# Reading an antibody interface on an N-acetyltransferase domain

The target is an N-acetyltransferase domain-containing protein from Priestia koreensis, possibly just one domain of it.

Target sequence: MKKDKSDEQWIEQVLEEYWGGTTMVTRGVSHHLLQYPAWIAKKGDQPSGVLIYRMEQNECEILLLQSFDKYKGVGTQLLSTFLQSVQHEAERIWLITSNDNLDALRFYQKRHFSLTHVNVGAITRARETKSSIPLTGYYGIPIKDELQLTYDKQ

Starting antibody Fv: VH: QVQLQESGPGLVKPSQTLSLTCTVSGGYAFFSGLYWSWIRQPPGKGLEWIGVIYNEEYTNYSPSLKSRVSISWDTSKNQFSLKLSSVTPADTAVYYCARDNRGNWPNAFDYWGQGTMVTVSS VL: QSALTQPPSVSGTPGQSVTISCAGANNDVGGFNYVSWYQQLPGTAPKLMIYKVSTRPSGIPDRFSGSKSGNTASLTISGLQAEDEADYYCASTNIDGQWVFGTGTKLTVL

Folding the sequences together gives this model.
């Protein structure tokens, strides 16, 4: 379901607890995530996932996907519903992830996304101006690069 | 609200294996994408990280304990467990389990169990 | 390094500001890693006070602040109150993704 005003407090809590705040930087651009549209997954009245995205002209970027089901079905359903809703408006649907995020790489590539660009050293350079970016991330992998995944339209 | 609870024997004899379980409940208690750690504190001393498990398969351990420790996951019971082999009195400590909210770079222990005291004595 | 260096104790009077330092080895994190701070009251589990160097979780008073310069992080408690008397630990991850805690600081409120 698309978010409404009643969902914003829950989204803010998710962003603060699991994403370190309501601001995200991709490809050098800062995003205030609460200002963007989102899809909400719910089990009854209880939220169980969120997808935040931005649309600019014919370009659609997935900024964030968070699910809270120990089974991966919530994330898959949320992504599928989102793609069905935007694929007629967007010529390109894509996302940026870090080189250490192997779970995202696996999740999206199994769901018709392809790695289309690697910005080698992008996070290493970003760390020079944002000194609090960790050196080591998921699975003990050094965090260095931005990776672009692009949806393979059906 | 997420809650963590340690359980296991409070007394272990030297040379045996210490075995503890952490049960996770409440809120978004147990989902893929979170790290789960064990931390200990000997009486009157500081905190010592033991190790972590992520996504049922990735583990990483303190170098000083690596040869004696294993951490495992049981998704059917919302539990993860610590085994520390060949214990000595130096392993006497309060043992905590904690959520290691490292995903997407928060990089902190945001929820802790209340701790369980384990004494290693004959 | 197996531990981050903290002063063993600090003290202050109510209303003062105190600062607790946390220094790491140069090759552990290169001075570019996240630091978190934990308060431990006697007989209780540690409580997260600051993460990502300077971010407060919801419910933590704004008199707790964090900062980092080079390979040294600092926790500052302004407007010191009697209930702030506790042990304080910093923590960070090393280059191998392993957690390292600080040696701990006992804060006494006089």
């Amino acid at each position: 379901m698309k978010k409404d005003k009643s969902d914003e407090q829950w989204i803010e809590q998710v962003l603060e607890e699991y994403w370190g705040g309501t601001t995200m930087v991709t490809r050098g651009v800062s995003h205030h995530l609460l200002q963007y549209p989102a899809w909400i997954a719910k089990k009854g009245d209880q939220p169980s996932g969120v997808l935040i995205y931005r649309m600019e002209q014919n370009e659609c970027e997935i900024l964030l996907l968070q699910s809270f089901d120990k089974y991966k079905g919530v994330g898959t359903q949320l992504l599928s519903t989102f793609l069905q809703s935007v694929q007629h408006e967007a010529e390109r649907i894509w996302l940026i992830t870090s080189n250490d995020n192997l779970d995202a790489l696996r999740f999206y590539q199994k769901r018709h996304f392809s790695l289309t660009h690697v910005n080698v050293g992008a996070i290493t350079r970003a760390r020079e101006t944002k000194s609090s970016i960790p050196l080591t991330g998921y699975y003990g992998i050094p965090i260095k690069d931005e990776l672009q995944l692009t949806y393979d339209k059906q | 609200q997420v809650q963590l609870q340690e359980s296991g024997p409070g007394l272990v004899k030297p040379s045996q294996t210490l075995s503890l379980t952490c049960t996770v409940s409440g809120g978004y208690a147990f989902f893929s994408g979170l790290y789960w750690s064990w931390i200990r504190q000997p009486p009157g001393k500081g905190l010592e990280w033991i190790g972590v498990i992520y996504n049922e398969e990735y583990t990483n351990y303190s170098p000083s304990l690596k040869s004696r420790v294993s951490i495992s996951w049981d998704t059917s019971k919302n539990q993860f467990s610590l085994k520390l082999s060949s214990v000595t009195p130096a392993d006497t400590a309060v043992y905590y389990c904690a959520r290691d909210n490292r995903g997407n770079w928060p990089n902190a222990f945001d929820y802790w169990g209340q701790g369980t005291m384990v004494t290693v004595s004959s | 390094q197996s531990a981050l260096t903290q002063p063993p104790s600090v003290s202050g009077t109510p209303g003062q500001s105190v600062t607790i330092s946390c220094a790491g080895a140069n090759n552990d994190v290169g001075g570019f890693n996240y630091v978190s701070w934990y308060q431990q009251l006697p007989g209780t589990a540690p409580k997260l006070m600051i993460y990502k160097v300077s971010t407060r979780p919801s419910g933590i008073p704004d008199r707790f602040s964090g900062s980092k310069s080079g390979n040294t992080a600092s926790l500052t408690i302004s407007g010191l109150q009697a209930e702030d008397e506790a042990d304080y630990y910093c923590a960070s991850t090393n280059i191998d993704g392993q957690w390292v805690f600080g040696t701990g600081t006992k804060l006494t409120v006089l």

The site includes the target's helical Trp10, Glu17, Tyr18 and Asp103, its loop residue Phe68, and the stretch from Ser131 to Tyr139. Numbering runs sequentially along each chain.

All structures and binding outcomes here come from computation, not measurement. Each mutant is built on and compared with the reference, the best design so far.

## Heavy-chain Y111W

Tyr111, in CDR-H3, only grazes target Glu17. Would you expect tryptophan here to hold the target more firmly?

Result: No, far less firmly in the prediction. No reliable pose emerges. The larger ring may disturb the loop's base, but so marginal a contact cannot explain the loss.

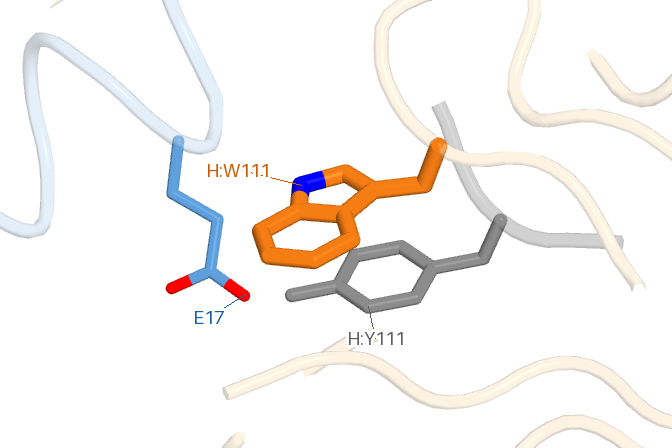
Heavy-chain Y111W near target Glu17, with the old side chain gray, the new one orange and target residues blue. The close-ups each come from a single predicted structure, whose polar contacts are dashed; the discussion ignores those that don't recur across predictions.

## Light-chain Y34K

Tyr34, in CDR-L1, rests against target Ser132 and Pro134. What does lysine do to the strength of the complex?

Result: It greatly weakens the predicted complex, leaving the pose uncertain. A long, charged side chain probably suits this uncharged patch poorly.

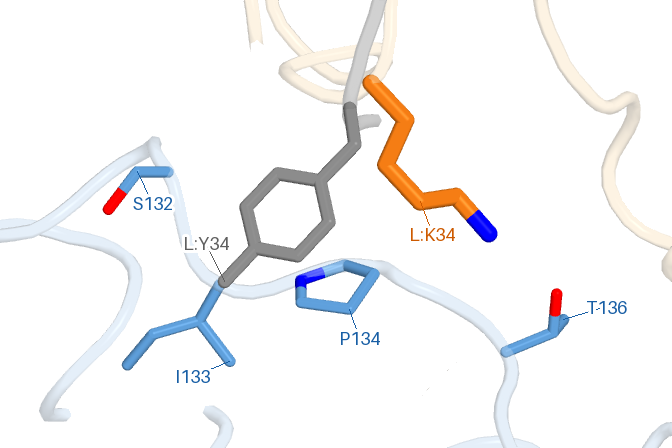
Light-chain Y34K with target Ser132, Ile133, Pro134 and Thr136.

## Heavy-chain Y28N

Tyr28, in CDR-H1, packs against target Trp10 and Phe68 and hydrogen-bonds to Trp10 and the Pro47 backbone. Judge the asparagine mutant: does binding drop?

Result: Yes, predicted binding drops sharply, and no dependable pose remains. Asparagine likely lacks the reach and ring surface this aromatic patch needs.

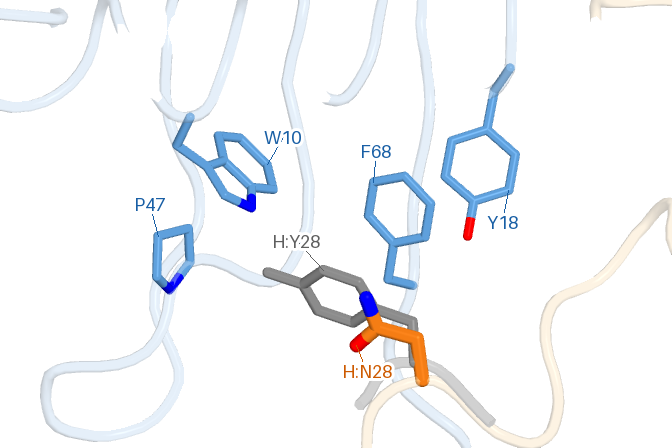
Heavy-chain Y28N with target Trp10, Tyr18, Pro47 and Phe68.

## Heavy-chain P106R

Pro106, in CDR-H3, makes no steady target contact. Do you think arginine leaves the target more firmly bound?

Result: Yes, more firmly as modelled, and this mutant becomes the reference. Arg106 hydrogen-bonds to the backbone of target Glu16 and Glu17. Heavy-chain Asn104 trades its backbone bond with target Tyr138 for a bond to the target's Trp19 backbone. The gain could come from the new bonds or from freeing the loop of proline's constraint.

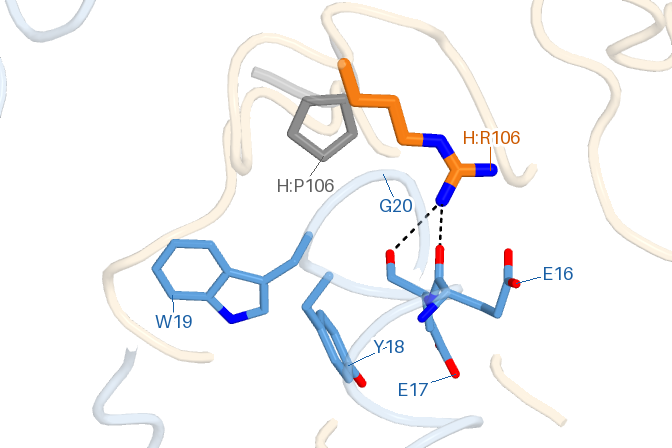
Heavy-chain P106R with target Glu16 through Gly20.

## Light-chain Y34S

Tyr34 still lies against target Ser132 and Pro134. What does serine do to the complex?

Result: It strengthens the predicted complex and joins P106R in the reference. Ser34 touches only Pro134, while light-chain Asn33 gains a hydrogen bond to the target's Ser131 backbone and heavy-chain Arg102 meets target Tyr138. A small, neutral residue may let the loops settle closer, as neither tyrosine nor lysine would.

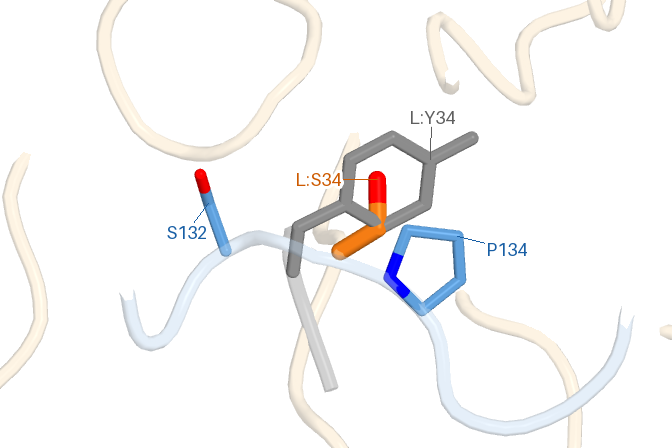
Light-chain Y34S with target Ser132 and Pro134.

## Heavy-chain G103R

Gly103, in CDR-H3, brushes target Tyr18, Trp19, Gly20 and Tyr138. Consider the arginine mutant: does binding fall?

Result: No, predicted binding climbs, and G103R is carried forward too. Arg103 packs against target Trp19 and Gln66 and hydrogen-bonds to Gln66 and the Leu65 backbone. Filling this space apparently outweighs the loss of heavy-chain Arg99's salt bridge and Asn101's hydrogen bond to target Glu17.

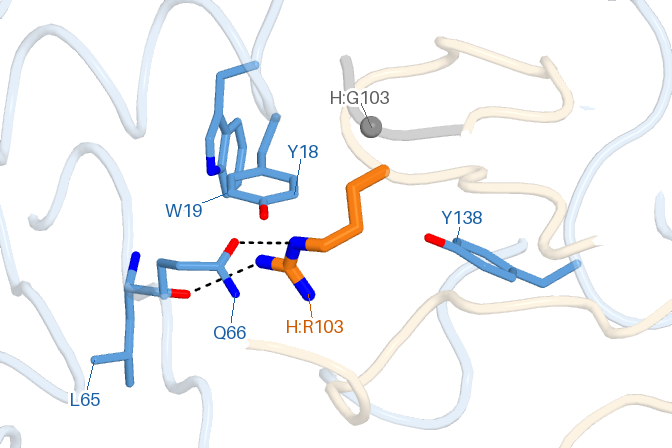
Heavy-chain G103R with target Tyr18, Trp19, Leu65, Gln66 and Tyr138.

## Heavy-chain Y54I

Tyr54, in CDR-H2, hydrogen-bonds to target Asp103 and packs against Tyr138 and Tyr139. Would isoleucine give a firmer hold?

Result: No, the computed hold is far looser. Ile54 keeps only the Tyr139 contact. Heavy-chain Ser32 picks up target Asp103, but heavy-chain Tyr28 stops packing on target Trp10. Hydrophobicity alone seems no substitute for a flat ring with a hydroxyl.

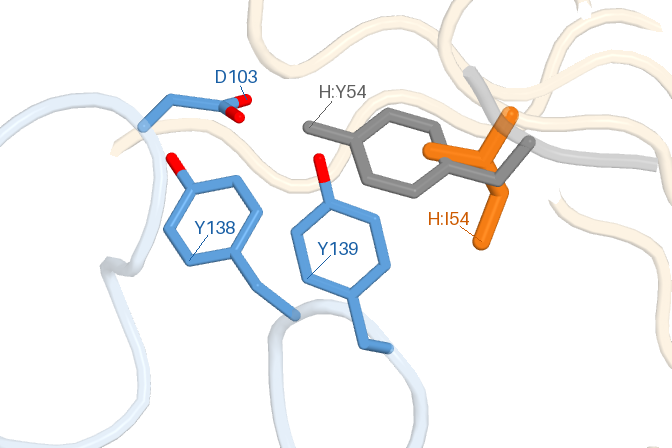
Heavy-chain Y54I with target Asp103, Tyr138 and Tyr139.

## Heavy-chain N55S

Asn55, in CDR-H2, hydrogen-bonds to target Lys70, Asp103 and Tyr139. How does serine affect the strength of the complex?

Result: It weakens the modelled complex. Ser55 makes no lasting contact, and restoring heavy-chain Arg99's salt bridge to target Glu17 does not compensate. Serine is probably too short to replace an amide that both donates and accepts hydrogen bonds.

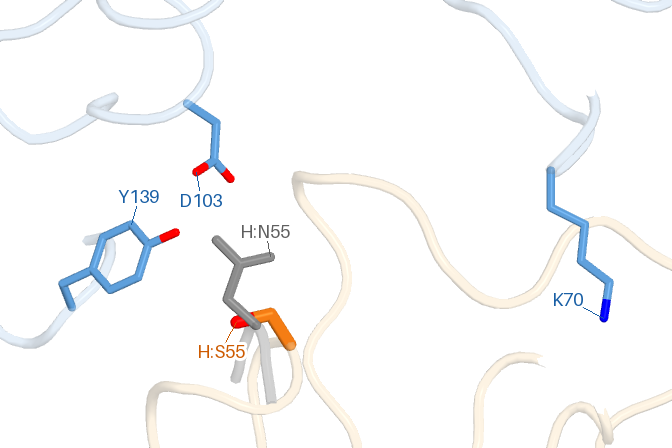
Heavy-chain N55S with target Lys70, Asp103 and Tyr139.

## Heavy-chain Y28W

Tyr28 contacts target Trp10, Pro47 and Phe68. Judge the tryptophan mutant: does binding drop?

Result: Yes, it is predicted to drop. Trp28 packs more widely, adding target Gln13, Val14, Glu17 and Tyr18, and its backbone bonds to Tyr18. Yet the hydrogen bonds to Trp10 and Pro47 disappear. Taken with asparagine, this suggests that tyrosine's particular shape and hydroxyl matter more than contact area.

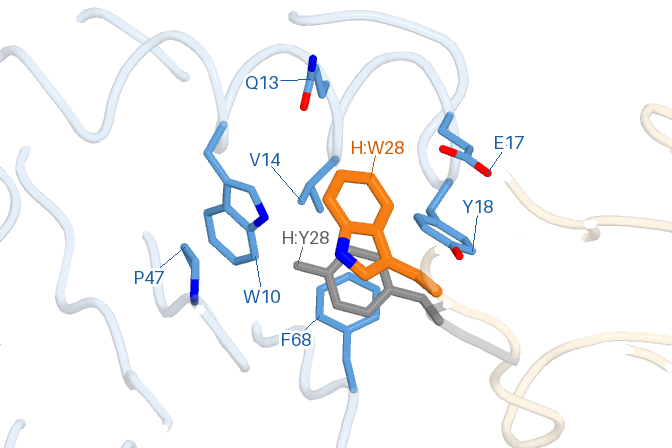
Heavy-chain Y28W with target Trp10, Gln13, Val14, Glu17, Tyr18, Pro47 and Phe68.

## Heavy-chain Y54N

Tyr54 links target Asp103 with Tyr138 and Tyr139. Might asparagine bind the target more firmly?

Result: No, less firmly by prediction. Asn54 scarcely reaches Tyr139, and heavy-chain Asn55 loses its bonds to target Asp103 and Tyr139. Since neither isoleucine nor asparagine matches tyrosine, the position likely needs packing and hydrogen bonding together.

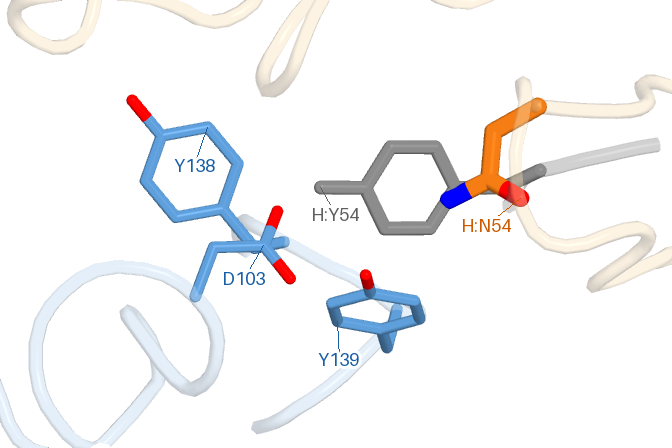
Heavy-chain Y54N with target Asp103, Tyr138 and Tyr139.

## Light-chain V29M

Val29, in CDR-L1, has no steady contact with the target. What does methionine do to the complex?

Result: Nothing notable is predicted, so the reference stands. Met29 also stays clear of the target, which probably explains the indifference.

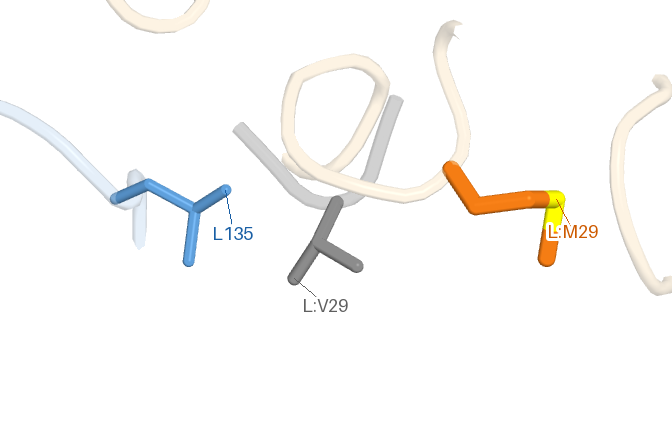
Light-chain V29M with target Leu135.

## Heavy-chain R106Y

In the reference, Arg106 hydrogen-bonds to the backbone of target Glu17. Weigh the tyrosine mutant: does binding drop?

Result: No, predicted binding holds steady, and arginine stays. Tyr106 packs against target Gly20. Heavy-chain Arg99 and Asn101 regain target Glu17, while heavy-chain Arg102 loses target Tyr138. Positive charge appears optional here, so the earlier gain may reflect removing proline or adding a side chain that reaches the target.

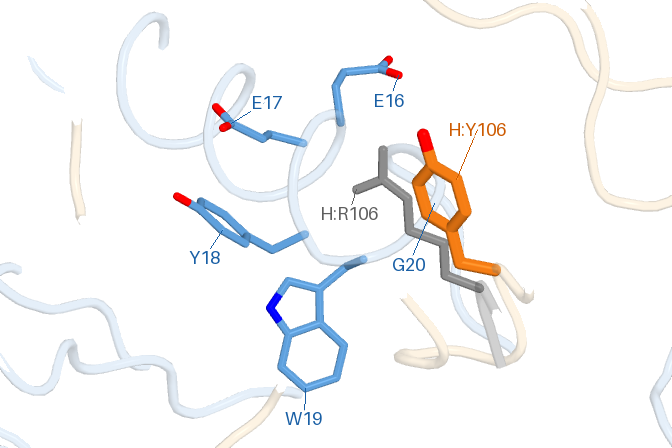
Heavy-chain R106Y with target Glu16 through Gly20.

## Light-chain V29N

Val29 remains out of steady contact. Would you expect a firmer hold with asparagine?

Result: No, about as firm in the model, and valine stays. Asn29 skims target Leu135, and light-chain Asn33 now packs against it. With polar and nonpolar replacements both tolerated, this position seems peripheral.

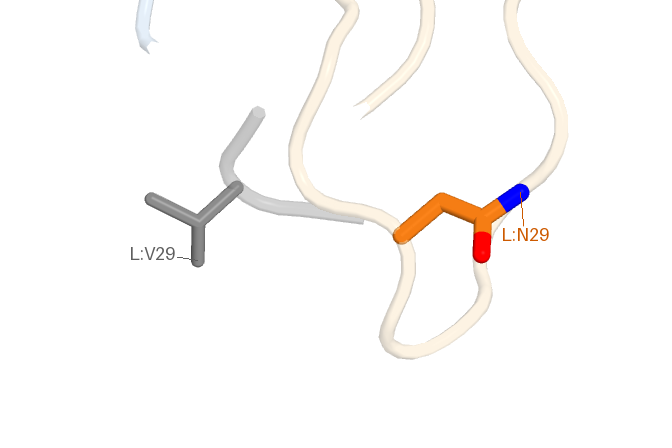
Light-chain V29N, with the old binder laid onto the new pose and no target residue near enough to draw.

## Heavy-chain R103K

Arg103 packs against target Trp19 and Gln66 and hydrogen-bonds to Gln66 and the Leu65 backbone. What does lysine do to the strength of the complex?

Result: Nothing notable in the prediction, and arginine is retained. Lys103 keeps only the Trp19 packing. The advantage over glycine therefore probably lies in a long, positive side chain against that ring, more than in the hydrogen bonds.

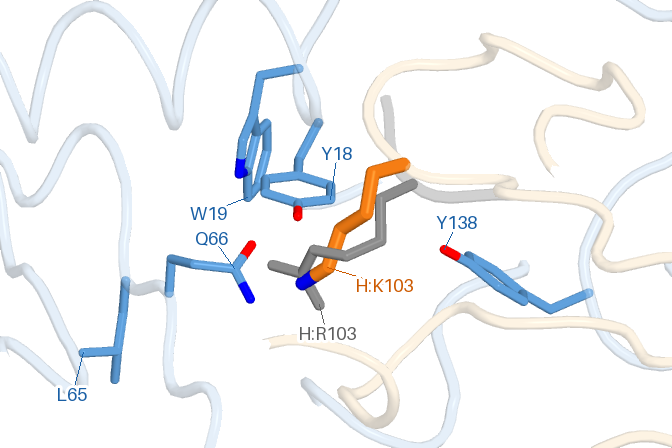
Heavy-chain R103K with target Tyr18, Trp19, Leu65, Gln66 and Tyr138.

## Heavy-chain F31P

Phe31, in CDR-H1, sits against target Tyr18 and Phe68. Judge the proline mutant: does binding drop?

Result: Yes, computed binding drops. Pro31 just grazes target Gln66, and heavy-chain Tyr28 loses its hold on target Trp10. Proline removes aromatic packing and may also reshape the loop.

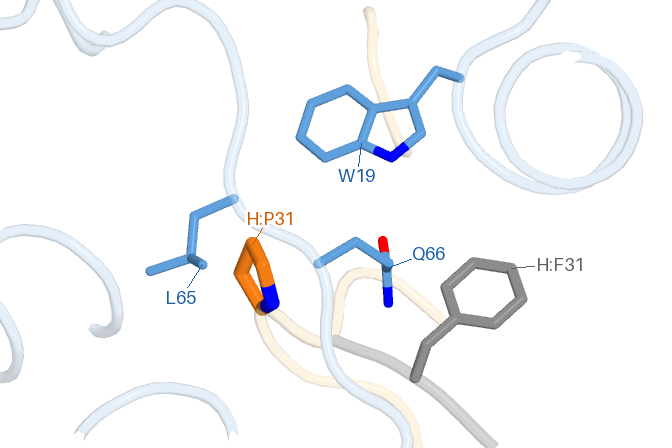
Heavy-chain F31P, with the old binder laid onto the new pose, beside target Trp19, Leu65 and Gln66.

## Light-chain Y51I

Framework Tyr51 hydrogen-bonds to the backbone of target Glu16 and packs against Gly20. Does isoleucine leave the target more firmly bound?

Result: No, predicted binding is about as firm, and the reference is unchanged. Ile51 loses the hydrogen bond and hardly touches Gly20, suggesting that these contacts contribute little.

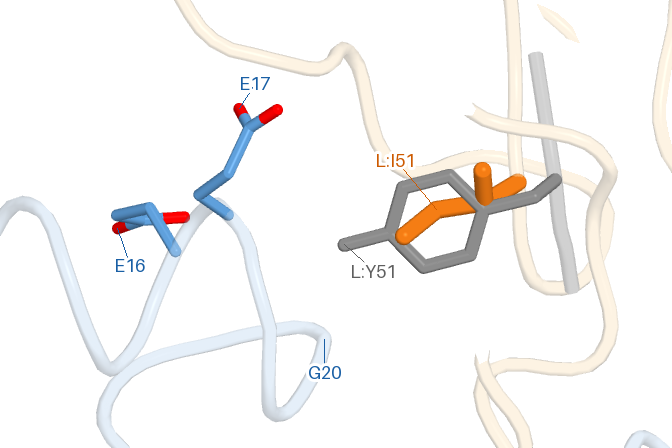
Light-chain Y51I with target Glu16, Glu17 and Gly20.

## What this target wants from a binder

The best design combines heavy-chain G103R/P106R with light-chain Y34S. It is predicted to bind far better than the starting antibody, with a confidently modelled interface.

Final sequence: VH: QVQLQESGPGLVKPSQTLSLTCTVSGGYAFFSGLYWSWIRQPPGKGLEWIGVIYNEEYTNYSPSLKSRVSISWDTSKNQFSLKLSSVTPADTAVYYCARDNRRNWRNAFDYWGQGTMVTVSS VL: QSALTQPPSVSGTPGQSVTISCAGANNDVGGFNSVSWYQQLPGTAPKLMIYKVSTRPSGIPDRFSGSKSGNTASLTISGLQAEDEADYYCASTNIDGQWVFGTGTKLTVL

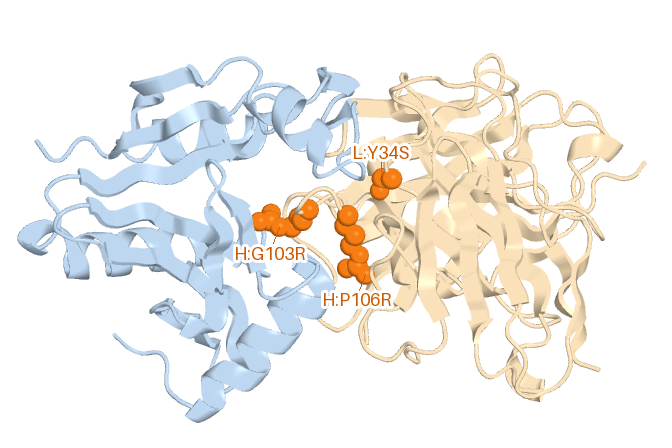
The final complex, with the target pale blue, the binder pale orange and side chains that differ from the start as orange spheres.

The predictions favor keeping heavy-chain Tyr28 and Phe31 against the target's aromatic patch of Trp10, Tyr18 and Phe68. They also favor heavy-chain Tyr54 and Asn55, whose ring, hydroxyl and amide engage the target around Asp103 and Tyr139. Heavy-chain Trp105 packs against target Ile123, Ile133, Pro134 and Ile143, though no mutant tests its importance.

Predicted gains come from arginine or lysine at heavy-chain 103, arginine or tyrosine in place of proline at heavy-chain 106, and a small serine at light-chain 34. Light-chain positions 29 and 51 tolerate the changes tried.

The predictions argue against lysine at light-chain 34, tryptophan at heavy-chain 111, proline at heavy-chain 31, and a shorter side chain at heavy-chain 55. Above all, they favor leaving the tyrosines at heavy-chain 28 and 54 in place, since no replacement tried matches their combination of packing and hydrogen bonding.